The target is a TF-B3 domain-containing protein from Handroanthus impetiginosus.

Target sequence: MISEEKERIIWTKRAKKSSLVMDPVPDLPEAFKNRILGCEGDPESAVLIIQKELTKTDLSTGHGRLSVPYKKVRNQFLKASEEDQSNTEKGGIKTTLIQPCLEKCEISLRNWKSNSEYVLVRDWNKVCSRNELREGMKIQLWSFRTNSSDQLRFALVNVD

Starting minibinder sequence: QGLSPEAIKEFYELKDRVLASNPTEDELIKAFYQFYKLQRKRMREATAGYSEEEKERVKNQVRKELGALFRIMKAAWEKLQAAQ

A model of the two together, with the target as the first chain:
């Protein structure tokens, strides 16, 4: 039997955890800032696009995409020309992603207007398997710019 | 307007000191990143009274120059690795 004192402590601890109503949004880790610089990127250009929990559909190999719904985008991350390019049937914007393991891979950004979302495609299934991503894990997607040519790049952080 | 001549001199002093320590790639990057942050801070201070358009122009120039300096340091480091 849990005593009243122990029960109050348990409820207080649960209330403290639930009273953090606004989920923490950690800054980009220093290891990622170093990796960005090592990839000729500008760590000071980093922009948090979205923090989300990975869904079942994000991990479905048949879909092969990370969903970035418009409603969940926290900051603008595209130039007007890039927005237009993301809509093309040429496969959107082809670029690179720094993965949670800090390894770089190829990825494509597409704007699926009919679904009101951006998606990351191409090697997404490999990103999931290589980094052991699972449903419910909390991730952040960041964009950054290259130092010399201001080209769009991405970084994916596992903040779980 | 970009990095000052003094900042360029500071870079070459940093490069010589860091390379003399026979660093790993990670140590090289971390050392340059401290210099990078310092120059970005100095840039923000020097341009505090500028218009947003001019701040962006200076930022882009400084960023390009810092990128070029990193490539110089990295190339020198790679030559040392190949010679070992």
């Amino acid at each position: 039997m849990i005593s009243e004192e122990k029960e109050r402590i348990i409820w207080t601890k649960r209330a403290k955890k639930s009273s953090l109503v606004m989920d923490p949004v950690p800054d980009l880790p220093e290891a990622f800032k170093n990796r960005i610089l090592g990839c000729e990127g500008d760590p000071e250009s980093a922009v948090l696009i979205i923090q989300k929990e990975l869904t079942k559909t994000d991990l479905s190999t048949g879909h092969g995409r990370l969903s970035v719904p418009y409603k969940k985008v926290r900051n603008q991350f595209l130039k007007a020309s890039e927005e237009d390019q993301s809509n093309t049937e040429k496969g959107g914007i082809k670029t690179t992603l720094i993965q949670p393991c800090l390894e770089k891979c190829e990825i494509s950004l597409r704007n699926w207007k009919s679904n009101s979302e951006y998606v990351l495609v191409r090697d997404w299934n490999k990103v999931c398997s290589r980094n052991e991503l699972r449903e419910g894990m909390k991730i952040q997607l960041w964009s950054f710019r290259t130092n010399s040519s201001d080209q769009l790049r991405f970084a994916l952080v596992n903040v779980d | 307007q970009g990095l000052s001549p003094e900042a360029i001199k500071e870079f070459y002093e940093l490069k010589d000191r860091v390379l003399a320590s026979n660093p790993t790639e990670d140590e090289l990057i971390k050392a340059f990143y401290q210099f990078y942050k310092l120059q970005r801070k100095r840039m923000r201070e020097a341009t505090a009274g500028y218009s947003e358009e001019e701040k962006e122009r200076v930022k882009n120039q400084v960023r390009k120059e810092l990128g070029a300096l990193f490539r110089i340091m990295k190339a020198a480091w790679e030559k040392l690795q190949a010679a070992q």

All structures and effects on binding described here are computed predictions, not measurements.

Where does a design with the binder mutations K30A and Y33L land relative to the starting design?

Prediction: Above it, and both mutations are kept. In the binder's second helix, L33 retains the tyrosine's packing against target K33, L37 and P43 and adds N34, while position 30 only grazes target N34 before and after. Elsewhere, binder Q34 gains a hydrogen bond to target E30, though binder K37 comes near the like-charged target K33. Leucine may fit this patch better, but neither mutation is tested alone.

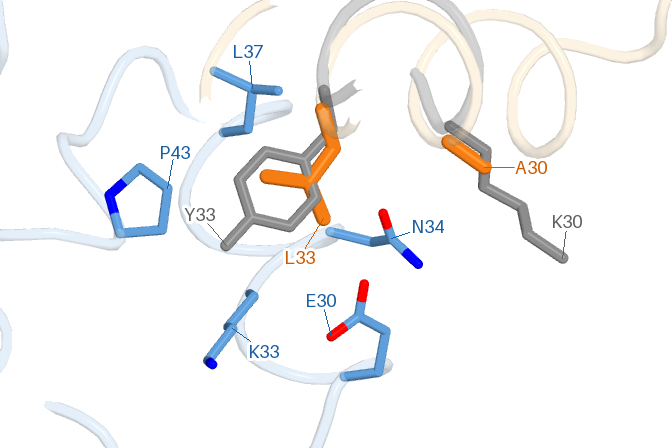
Binder mutations Y33L and K30A beside target E30, K33, N34, L37 and P43, with old side chains gray, new ones orange and target residues blue. Dashes in these pictures mark polar contacts in a single prediction; the text goes by what most predictions agree on, which may be fewer bonds.

If N60L is made in the best design so far, would you expect a stronger or weaker binder?

Prediction: Stronger, and L60 is carried forward. In the binder's third helix, N60 has no steady target contact, whereas leucine packs against target D150. The added contact plausibly outweighs the loss of packing between binder F70 and target G38.

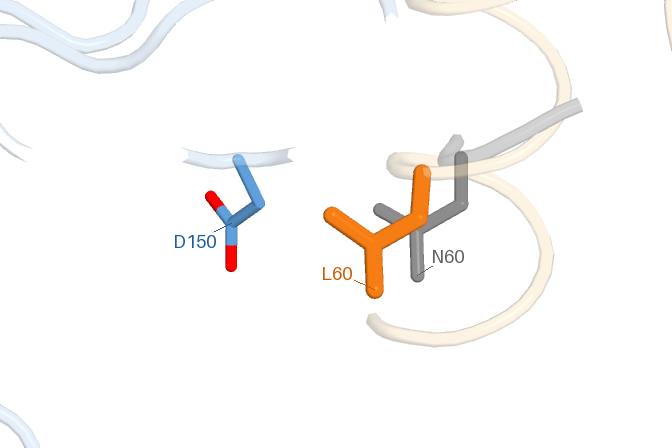
Binder mutation N60L beside target D150.

What effect do Q1M and Y36F together have on predicted affinity?

Prediction: Affinity decreases, so neither is kept. Binder position 1 lies in a loop and makes no steady target contact either way. In the second helix, F36 preserves packing on target L37, D42, P43 and E44, but lacks the hydroxyl for tyrosine's hydrogen bonds to D42 and N147.

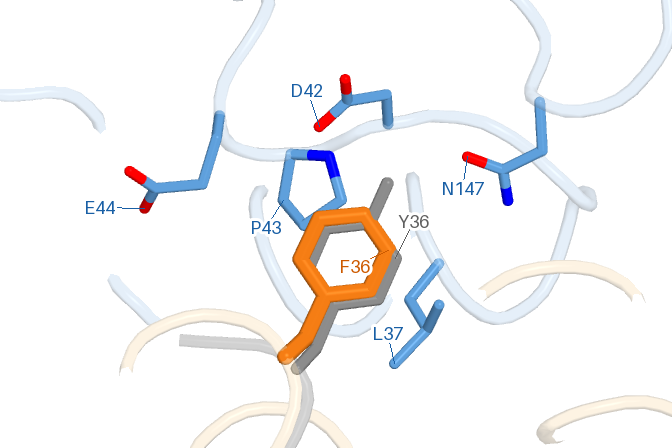
Binder mutation Y36F with target L37, D42, P43, E44 and N147.

Y36F alone would impair recognition of the target. True?

Prediction: True, so the tyrosine stays. The same packing survives and the same hydrogen bonds disappear without Q1M, suggesting that the hydroxyl is useful in this version of the binder.

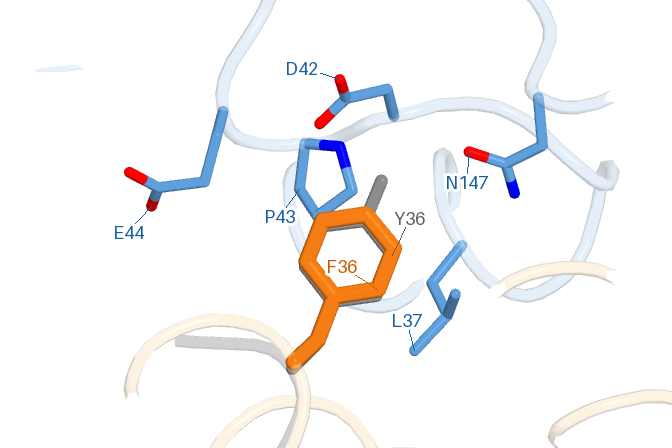
Binder mutation Y36F on its own, among target L37, D42, P43, E44 and N147.

Where does a design with F32W, L33I, R40K and R63L land relative to the best design so far?

Prediction: Far below it. No reliable bound arrangement emerges, so only the old contacts can be read. Binder F32 and L33 both pack on target L37, binder R40 forms a salt bridge with target D42, and binder R63, in the third helix, bridges to D42 and D150. Leucine cannot replace that charge, but any of the four mutations could contribute.

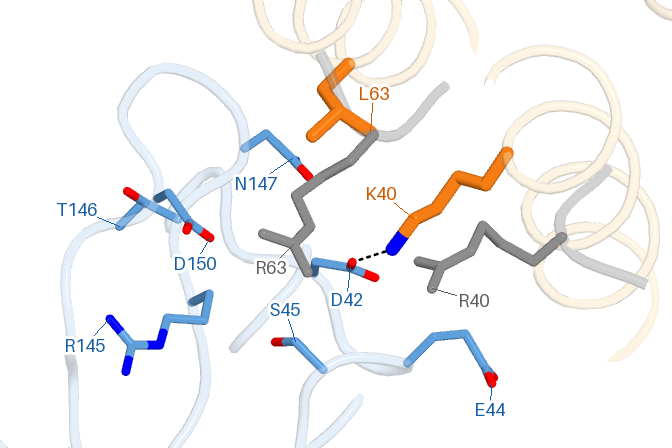
Binder mutations R63L and R40K near target D42, E44, N147 and D150.

Would you expect R63S with K64R to give a stronger or weaker binder?

Prediction: Much weaker. Binder S63 hydrogen-bonds to target D42 and N147, but the arginine's salt bridges to D42 and D150 are gone. Binder R64 packs on target S148, which the lysine only brushes. A short, neutral side chain at 63 probably serves this acidic patch poorly, although the mutations are not separated.

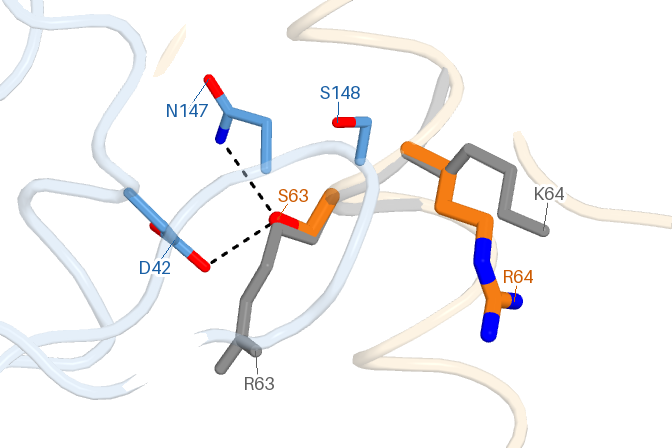
Binder mutations R63S and K64R with target D42, N147 and S148, the old binder superimposed on the new pose.

How does Q39N affect predicted affinity for the target?

Prediction: There is no discernible effect, and Q39 stays. Neither amide makes steady target contact from this position in the binder's second helix, consistent with the shortening mattering little.

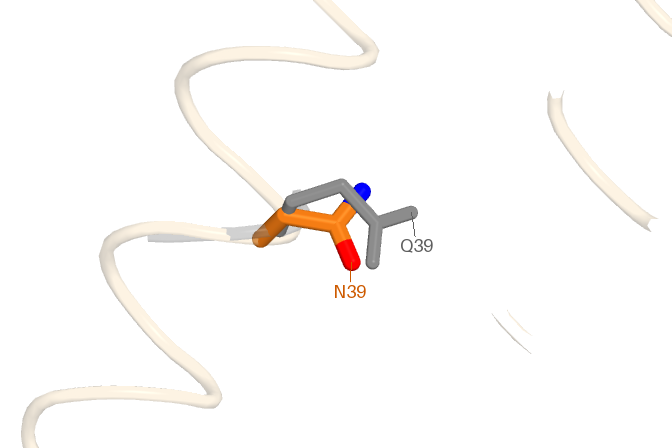
Binder mutation Q39N, with no target residue close enough to be drawn.

Combining Y36L, R40N, K64H and F70V would impair recognition. True?

Prediction: True, and severely, with no dependable model of the complex. The binder gives up the ring and hydroxyl of Y36, along with the charge that R40 pairs with target D42. Binder K64 and F70 make only glancing contacts beforehand, so the first two mutations are the likelier culprits.

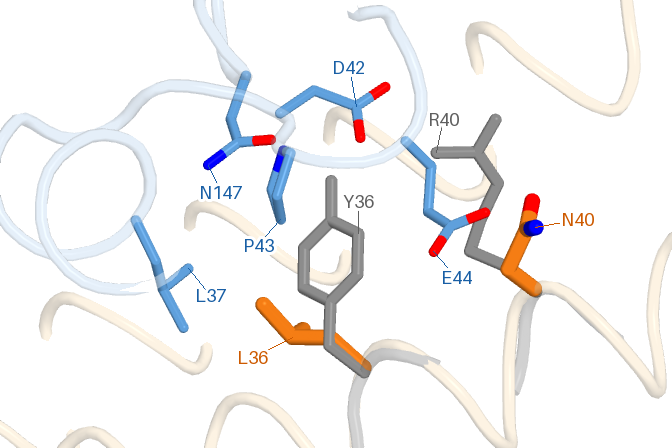
Binder mutations Y36L and R40N with target L37, D42, P43, E44 and N147, the variant overlaid on the earlier design's pose.

Where do A31S, Y36F, K37Q and M43Q together place the binder relative to the best design so far?

Prediction: Above it, and all four are carried forward. Binder K37 forms a salt bridge with target E30 but sits near the positive target K33. Neutral Q37 instead packs on and hydrogen-bonds to target E44. Binder F36 again loses the tyrosine's hydrogen bonds, but now also packs on target N147. Binder Q34 loses its bond to target E30, and binder positions 31 and 43 make no steady target contact before or after.

Since Y36F alone is unfavorable, its companions apparently offset or alter its effect. Relief of charge repulsion by K37Q is one possible, untested explanation.

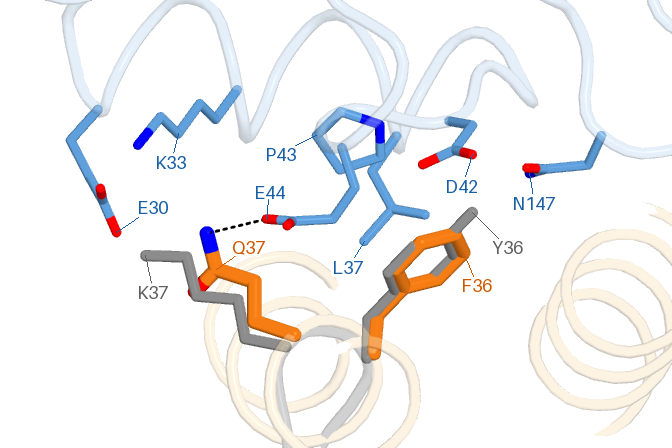
Binder mutations Y36F and K37Q with target E30, K33, L37, D42, P43, E44 and N147.

If R63N and K64S are made, would you expect a stronger or weaker binder?

Prediction: Much weaker. Binder N63 hydrogen-bonds to target D42 and packs on N147, but forms neither of the arginine's salt bridges. Binder S64 loses the lysine's packing on target S148, and binder Q37 loses its hydrogen bond to target E44. Again, neutral polar contacts at 63 seem a poor substitute for charge.

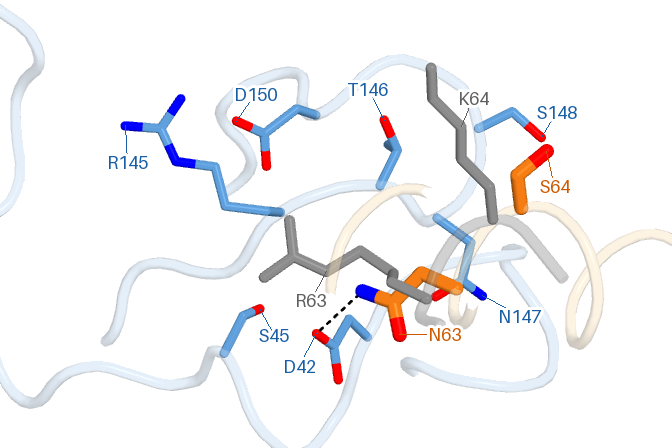
Binder mutations R63N and K64S near target D42, N147, S148 and D150.

What does R71H do to predicted affinity?

Prediction: Nothing discernible, and R71 is retained. In the binder's third helix, histidine replaces a salt bridge to target E40 with packing on the same residue. This ion pair appears dispensable, at least when some contact remains.

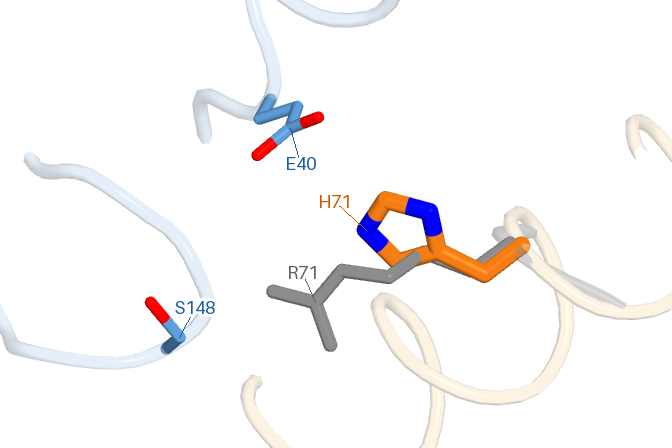
Binder mutation R71H with target E40 and S148.

F32D, L33A, Q37D and R71A together would impair recognition. True?

Prediction: True, by a wide margin, and the binder has no convincing placement. Binder F32 and L33, which cover target L37, become a charged residue and a very small one. Binder Q37, a partner of target E44, becomes an acid that could repel it, and alanine cannot keep binder R71's salt bridge to target E40. Their separate costs are unknown.

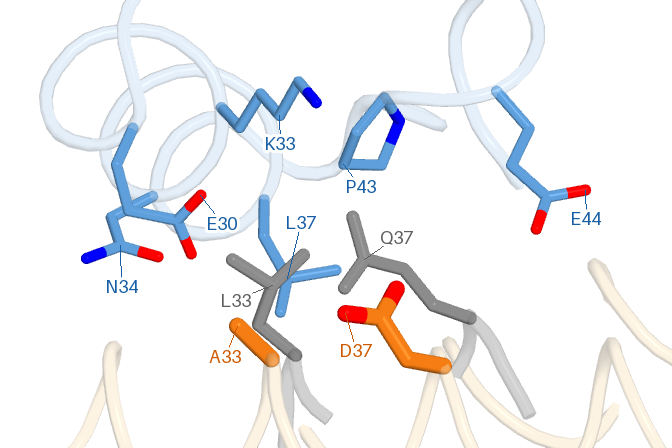
Binder mutations L33A and Q37D with target E30, K33, N34, L37, P43 and E44.

Where does a design with F36Y and R63Y land relative to the best design so far?

Prediction: Far below it, without a trustworthy bound structure. Tyrosine at binder position 36 is accommodated in earlier designs, so suspicion falls mainly on R63Y, which removes the positive charge facing target D42 and D150.

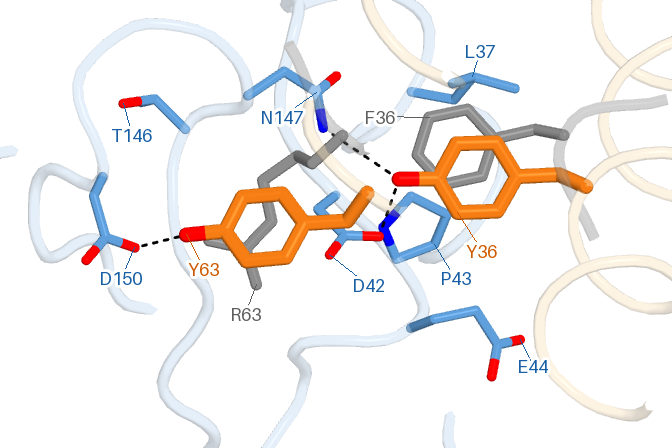
Binder mutations F36Y and R63Y near target L37, D42, P43, E44, N147 and D150.

Would you expect A30G, Q37F, R63W and R71Y to make a stronger or weaker binder?

Prediction: Much weaker, and how it would sit on the target is uncertain. Aromatic rings replace three binder side chains that form polar bonds with target E44, D42, D150 and E40, while glycine may loosen the binder's second helix. Bulk seems not to replace charge here, though no single mutation can be blamed.

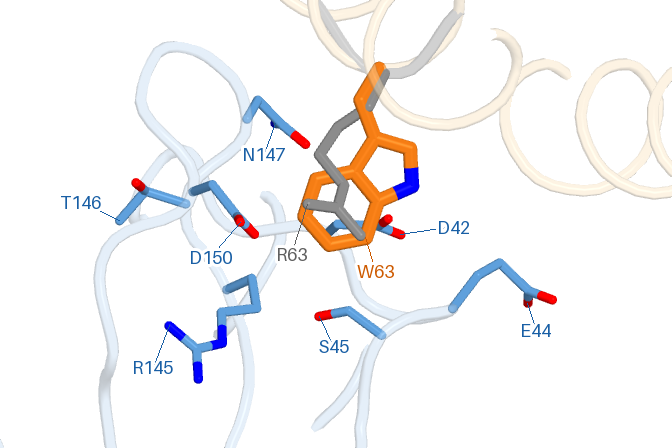
Binder mutation R63W near target D42, E44, N147 and D150, the variant overlaid on the earlier design's pose.

How does I29S affect predicted affinity for the target?

Prediction: Affinity decreases, and I29 stays. In the binder's second helix, isoleucine packs on target N34 and L37, whereas serine reaches only N34. Binder L33 also loses contact with target L37, and binder F36 with target N147. Although binder F70 gains packing on target L37, the small polar serine probably leaves this hydrophobic patch less well covered.

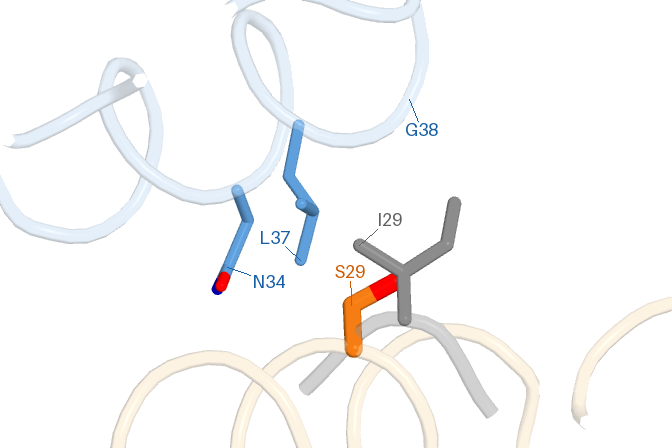
Binder mutation I29S with target N34, L37 and G38.

The best design overall carries K30A, A31S, Y33L, Y36F, K37Q, M43Q and N60L. It is predicted to bind far better than the starting design, with a confidently modelled interface.

Final binder sequence: QGLSPEAIKEFYELKDRVLASNPTEDELIASFLQFFQLQRKRQREATAGYSEEEKERVKLQVRKELGALFRIMKAAWEKLQAAQ

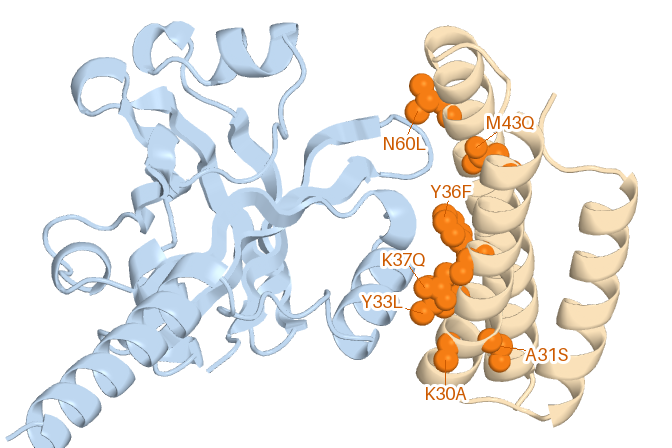
The final complex, with the target pale blue, the binder pale orange and side chains that differ from the start as orange spheres.

For this target, the predictions favor hydrophobic side chains around its L37 and P43, supplied by binder I29, F32, L33 and an aromatic residue at 36. Tyrosine is preferred there in the direct comparison, while phenylalanine succeeds alongside other mutations. Binder L60 adds useful packing on target D150.

They also favor positive charge facing the target's acidic patch: binder R40 at D42, R44 at E44, and R63 at D42 and D150, with neutral binder Q37 also meeting E44. Every design that replaces R63 fares far worse, although each carries other mutations too. Binder positions 39 and 71 tolerate the substitutions tried singly. The changes to avoid, as modelled, are small or polar side chains against target L37 and the loss of the arginines that reach target D42.